A lysine in a surface loop marked one edge of this site, where the antibody's light chain gathered around it; the heavy chain lay mostly along a nearby helix that mixed leucines with acidic residues. The target was a rhodanese-like domain-containing protein from Clostridioides difficile, possibly just one domain of it.

Target: MSVIKIEKALKLDKVIFVDVRTEGEYEEDHILNAINMPLFKNNEHNDVGTIYKMQGKHEAIQKGFDYVSYKLKDIYLQAAELALNYDNIVIYCARGGMRSGSIVNLLYH

Starting antibody Fv: VH: QVQLKESGPGLVQPSQTLSLTCTVSGFSLTKNSVNWVRQATGRGLEWMGGVTAIDYARYNSALKSRLTITRDTSKSQVFLKMHSLQSEDTATYYCARKPPPGPDSINGFDAWGQGTTVTVSS VL: DIQMTQSPASLSASLGETVTIECRASEDISNKLAWYQQKPGKSPQLLIYNAKNLATGVPSRFSGSGSGTQYSLKINSLQSEDVASYFCQHNYFLRSTFGGGTKLELK

Predicted complex (target, then binder):
Amino acid sequence: MSVIKIEKALKLDKVIFVDVRTEGEYEEDHILNAINMPLFKNNEHNDVGTIYKMQGKHEAIQKGFDYVSYKLKDIYLQAAELALNYDNIVIYCARGGMRSGSIVNLLYH
Amino acid sequence: QVQLKESGPGLVQPSQTLSLTCTVSGFSLTKNSVNWVRQATGRGLEWMGGVTAIDYARYNSALKSRLTITRDTSKSQVFLKMHSLQSEDTATYYCARKPPPGPDSINGFDAWGQGTTVTVSS
Amino acid sequence: DIQMTQSPASLSASLGETVTIECRASEDISNKLAWYQQKPGKSPQLLIYNAKNLATGVPSRFSGSGSGTQYSLKINSLQSEDVASYFCQHNYFLRSTFGGGTKLELK
């Protein structure tokens, strides 16, 4: 896995973009032709945000891991299925309309 | 033309093992998943499980302990094997295709077999 | 497993009416929701996927809506060929669950 700027990622051959933000964030705005594989459901994202405000960063991180850990196998298996049809899988966690110089993670093959 | 067809015994005795075959044509098992769904007479649809294009099987939690789904891509066949049959397993059994994930892909069971009826008699 | 609760279980309506069928998921399924129509003696047929996308060949009088845990199927201007059972289904990740179904009949 490597980090790549979005301008370079958009030029990749046989590429699929995977948006790991919530469904609400994805519906609001996303990279054209991206698919959504949320790390957090909308309610989980809101809960972690509330914990951050009320209890602090450390407690929010712990709750975040609680929500995500059981989903990781399913995310991997879906990505493995995508790899049958795409050479490059670009995973991003920021809005698709970001300015030049934005960085996305690349999960290759 | 995308087609799926279920085959197997129509009548089985309690405690025996059910073996069904889904034979597919018009699409590749290495690029599509196949799922098994059953329906008791006058009842709703129950997803039993399926096998993905990468040969990963997953099951309805209620059936997992007695259900195995496998495939043979060279024969274009998907198999269902379910142990310890009981009368409530009497149903019509369907296999159905789910296309691979992708931005323009259908996220649903877009092709179904005609179904095969299995009766579990005492 | 994610549970899918469908309501009503049965529905009677007149030709030309608009009907709505509800589907509730026990947890957020991120719009990974499909609707199927099953006529008597036939296999199910896909109507809608990803909550609101019509499958090929499905008349535009069918529409889907909703998000999160709450979804709806709407049939505008009911026709006689719409007499069928309707099922919702989640396809959240690699698993699936169907709703209990709604039997639609003409008055």

All structures and effects on binding were computed predictions, not measurements. Binder residues carry H: (heavy) or L: (light), target residues have no prefix, and numbering runs sequentially along each chain. The template means the best design at the time.

## Candidate 1

The first mutations were K to T at position H:31, P to H at H:100 and P to R at H:101. H:K31 had grazed N85, H:P100 had grazed E81 and N85, and H:P101 had rested on E81 and L82. Once mutated, the binder was predicted to grip far more loosely than the template. No reliable pose emerged, so contacts could not explain why.

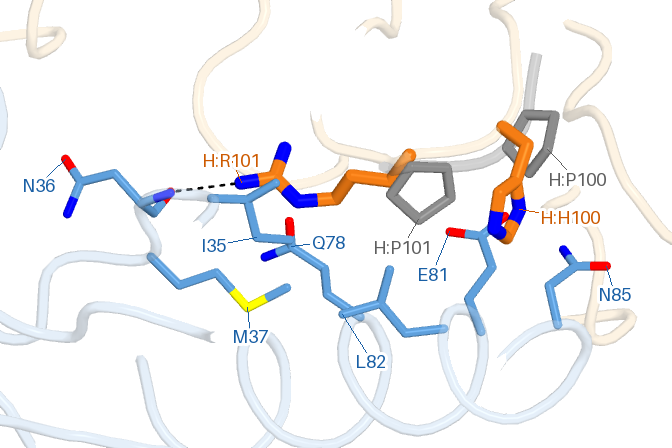
P to R at H:101 and P to H at H:100 near E81, L82 and N85, with old side chains gray, new ones orange and target residues blue. In every panel, a dashed line is a polar contact in that particular model; the description keeps to bonds found in a majority of the models.

## Candidate 2

D to E at position L:28 came with S to E at L:30. The aspartate had hydrogen-bonded to K41 and the N42 backbone; the serine had touched E23. For predicted binding, the pair was beneficial and entered the template. L:E28 added a bond to the N43 backbone, and L:E30 reached P38. Longer reach probably helped at one or both positions.

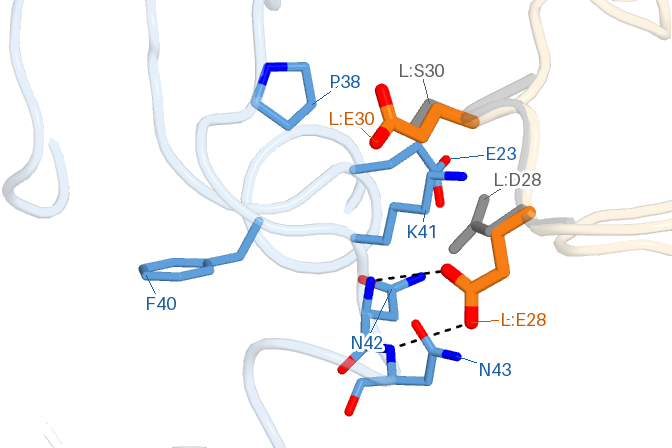
D to E at L:28 and S to E at L:30 beside E23, P38 and K41 through N43.

## Candidate 3

Next came T to M at position H:30, P to W at H:101 and G to I at H:102. The proline had contacted E81 and L82, while the threonine had only brushed L84, and the glycine I35 and L82. My read of the prediction was probably no real difference, and the template stayed. H:W101 gained I35, M37 and Q78 but left E81, and H:I102 met N85 and Y86. The bulk apparently fitted without paying off.

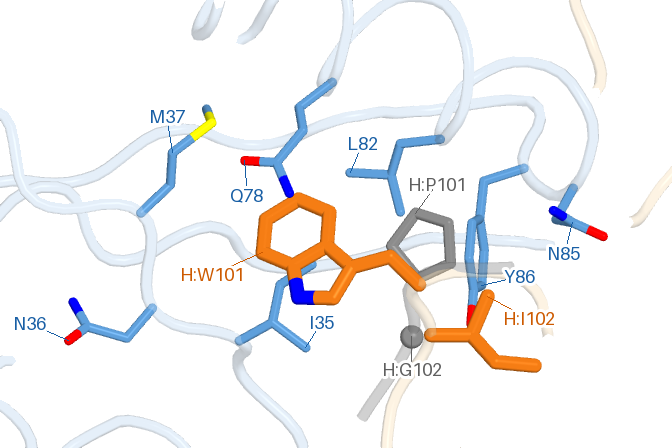
P to W at H:101 and G to I at H:102 among I35, M37, L82 and Y86.

## Candidate 4

N to K at position L:31 accompanied F to Y at L:93. The asparagine had hydrogen-bonded to E23; the phenylalanine had covered D74, I75 and Q78. Computed binding was enhanced, and both were kept. L:K31 formed salt bridges with E23 and E27, while L:Y93 retained the same neighbours. Charge pairing seemed the likelier cause, though neither mutation was tested alone.

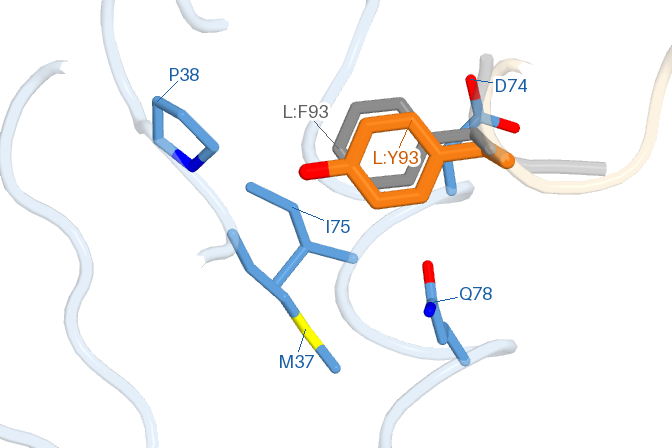
F to Y at L:93 beside D74, I75 and Q78.

## Candidate 5

P to Y at position H:101 and K to R at L:31 replaced the proline now against Q78, E81 and L82 and the lysine bridging E23 and E27. This variant seemed, as modelled, to bind about as strongly as the template, which stood. Arginine kept both bridges, suggesting either cation served. Tyrosine reached I35 and M37 without evident net benefit.

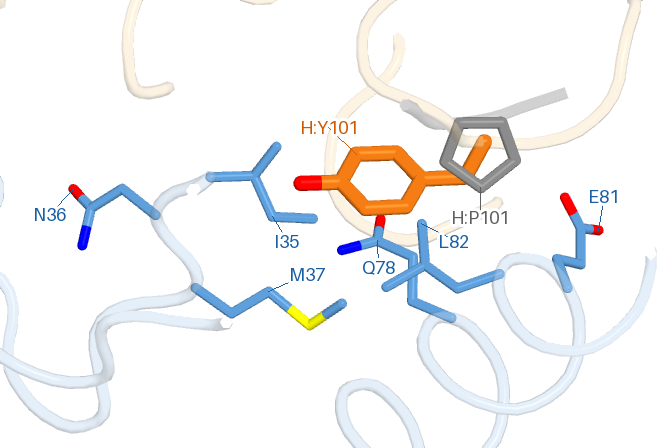
P to Y at H:101 among I35, M37, E81 and L82.

## Candidate 6

E to D at position L:30 and K to P at L:31 altered the glutamate touching E23 and P38 and that same bridging lysine. Incorporating them left expected affinity about level, and neither was kept. L:D30 sat near the like-charged E23, and the proline gave up both bridges. The contacts did not explain this tolerance, which cautioned against calling those bridges essential.

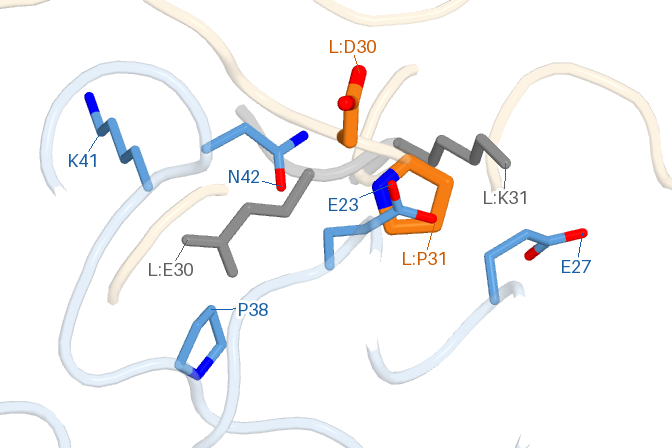
E to D at L:30 and K to P at L:31 near E23, E27 and P38.

## Candidate 7

P to D at position H:103 was paired with Y to H at L:93. The proline had lain against I16, N33 and I35, the tyrosine against D74, I75 and Q78. With both mutations, the predicted grip was looser than the template's. H:D103 hydrogen-bonded to Y86 and L:H93 to Q78, but they lost I35 and I75, respectively. The new polar bonds perhaps failed to repay the cost of shedding water.

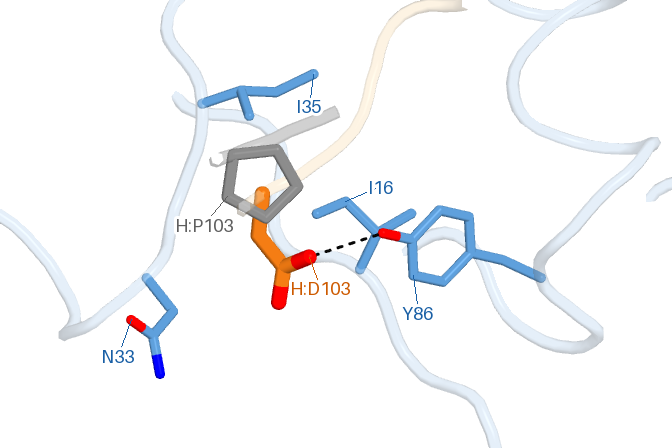
P to D at H:103 among I16, N33, I35 and Y86.

## Candidate 8

This one combined T to K at position H:30, A to P at H:53 and P to L at H:101. The threonine had skimmed L84, the alanine had touched E81, and the proline Q78, E81 and L82. As far as modelled binding went, the set was beneficial, and it became the template. The partners were unchanged, leaving the cause open. Leucine may have fitted more snugly, or H:P53 may have stiffened its loop.

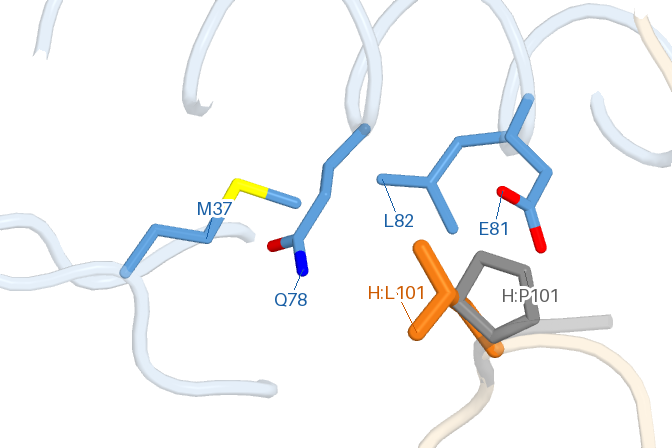
P to L at H:101 beside Q78, E81 and L82.

## Candidate 9

The mutations were L to A at position H:101, K to G at L:32 and Y to L at L:93. H:L101 had contacted Q78, E81 and L82, and L:K32 had brushed N36. L:Y93 had covered D74, I75 and Q78 and bonded to the P38 backbone. I read the prediction as a large loss of affinity. H:A101 scarcely reached L82, L:G32 had no stable partner, and L:L93 kept only D74; the bridge from L:K31 to E23 also went. Lost packing was a plausible cause.

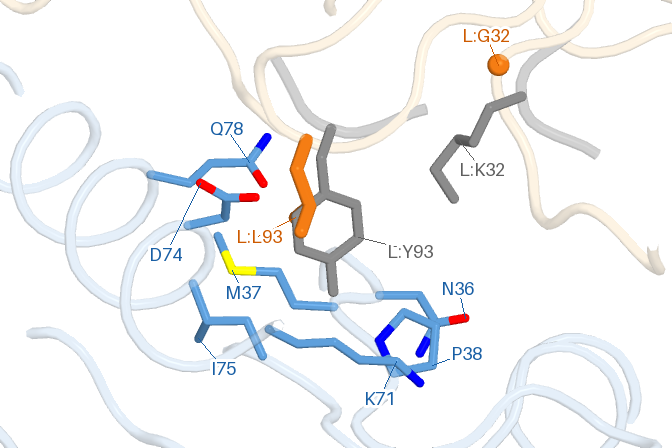
Y to L at L:93 and K to G at L:32 near N36, P38 and D74.

## Candidate 10

T to Y at position H:52 joined I to F at H:54. The threonine had grazed E81; the isoleucine had nestled against L77, A80 and L84. The mutant's computed binding was diminished. H:Y52 found no lasting contact, H:F54 lost L77, and H:Y56 lost its hydrogen bond to K73. The rings may have been too bulky for this loop to seat well.

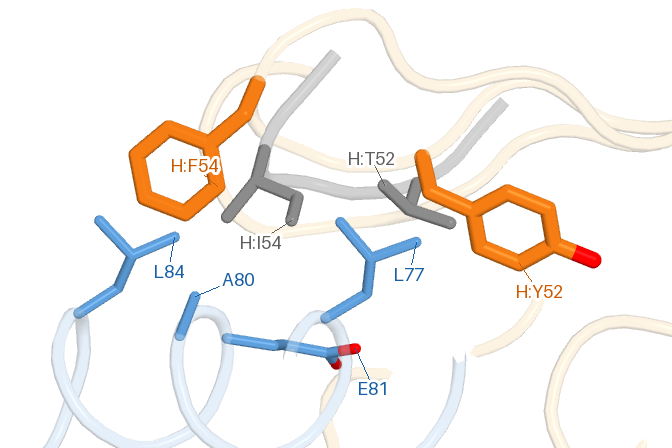
I to F at H:54 and T to Y at H:52 near L77, A80, E81 and L84.

## Candidate 11

L to I at position H:101 and Y to F at L:93 varied the leucine on Q78, E81 and L82 and the tyrosine bonded to P38. The variant appeared in the model to bind about as strongly as the template, which remained. Both residues kept their packing partners and only the P38 bond disappeared, so the hydroxyl looked dispensable.

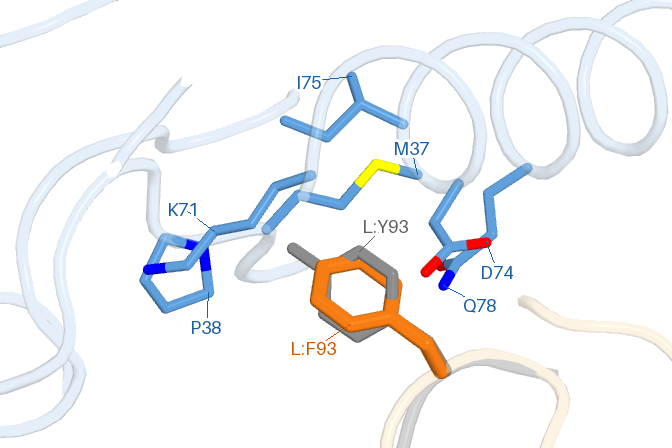
Y to F at L:93 beside P38, D74, I75 and Q78.

## Candidate 12

I to V at position H:54 came with Y to L at L:93. The isoleucine had touched L77, A80 and L84, the tyrosine P38, D74, I75 and Q78. Incorporating both boosted predicted affinity, giving a new template. H:V54 kept A80 and L84, L:L93 lay against K71 and D74, and backbone hydrogen bonds linked H:L101 to E81 and L:L94 to D74. Smaller side chains perhaps let the loops settle closer. Candidate 9 had also carried L:L93, so its loss probably involved the accompanying mutations.

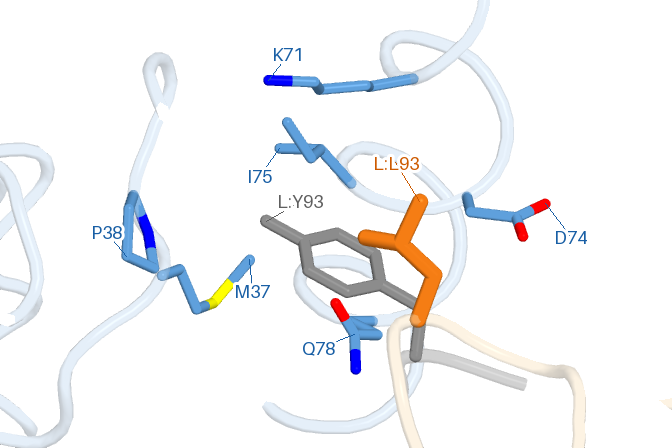
Y to L at L:93 near K71, D74, I75 and Q78.

## Candidate 13

V to W at position H:54 and L to H at H:101 replaced the valine on A80 and L84 and the leucine on Q78, E81 and L82. So mutated, the binder was expected to hold more loosely than the template. H:W54 bonded to the A80 backbone and H:H101 added M37, but L:E30 and L:K31 lost packing against E23. Bulk at H:54 may have shifted the binder, or histidine may have been too polar.

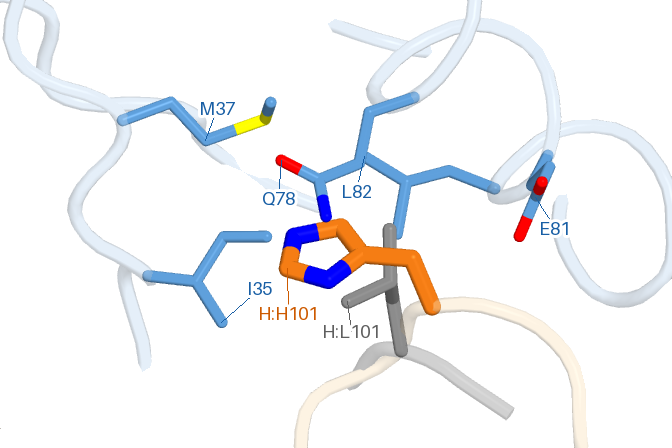
L to H at H:101 among M37, Q78, E81 and L82.

## Candidate 14

L to I at position L:93 accompanied L to F at L:94. The first leucine had touched K71 and D74, the second D74, L77 and Q78. For computed binding, the pair was detrimental. L:I93 lost K71, and L:F94 kept its neighbours but not the backbone bond to D74. Branching or bulk possibly disturbed the loop's fit.

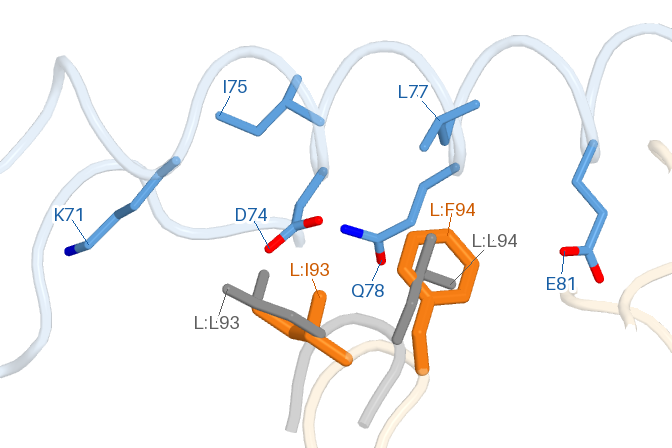
L to F at L:94 and L to I at L:93 near K71, D74, L77 and Q78.

## Candidate 15

L to G at position H:101 was combined with L to I at L:93. The former leucine had rested on Q78, E81 and L82, the latter on K71 and D74. My read was a large drop in predicted affinity. Glycine hardly reached E81 or L82; L:I93 kept its partners, though L:L94 lost its backbone bond to D74. As in candidate 9, emptying H:101 was the main suspect, but isoleucine may have contributed.

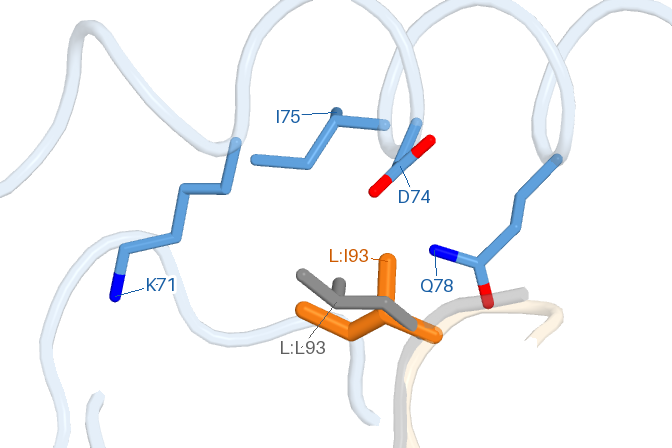
L to I at L:93 beside K71 and D74.

## The final design

Candidate 12 was the best overall, predicted to bind far better than the start. It had accumulated H:K30, H:P53, H:V54, H:L101, L:E28, L:E30, L:K31 and L:L93.

Final sequence: VH: QVQLKESGPGLVQPSQTLSLTCTVSGFSLKKNSVNWVRQATGRGLEWMGGVTPVDYARYNSALKSRLTITRDTSKSQVFLKMHSLQSEDTATYYCARKPPLGPDSINGFDAWGQGTTVTVSS VL: DIQMTQSPASLSASLGETVTIECRASEEIEKKLAWYQQKPGKSPQLLIYNAKNLATGVPSRFSGSGSGTQYSLKINSLQSEDVASYFCQHNYLLRSTFGGGTKLELK

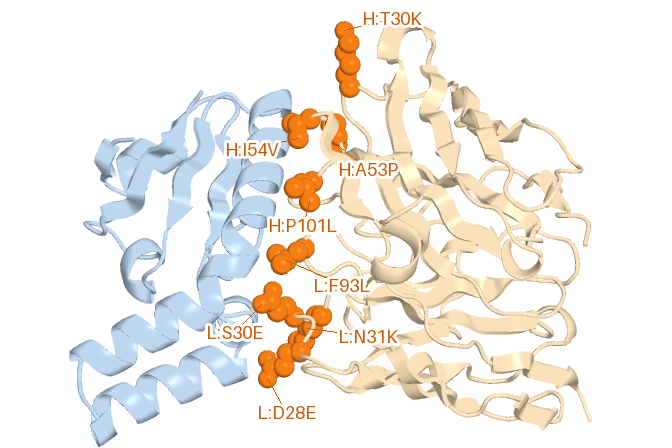
The final complex, with the target pale blue, the binder pale orange and side chains differing from the start as orange spheres.

Along the target's helix, the predictions favored moderate aliphatic side chains: leucine or isoleucine at H:101, valine at H:54, and leucines at L:93 and L:94. H:Y56 on K73 and L77 and the salt bridge from H:R58 to D74 supported them, while H:P103 covered I16 and I35. At the loop edge, they favored L:E27 pairing with K41 and L:E28 reaching the N42 and N43 backbone. A cation at L:31 suited E23 and E27 but appeared optional.

The predictions went against designs with tiny or polar residues at H:101, aromatics at H:54 or L:94, isoleucine or histidine at L:93, or aspartate at H:103. Because mutations always came in groups, each preference remained an inference, and extra contacts alone did not reliably improve predicted binding.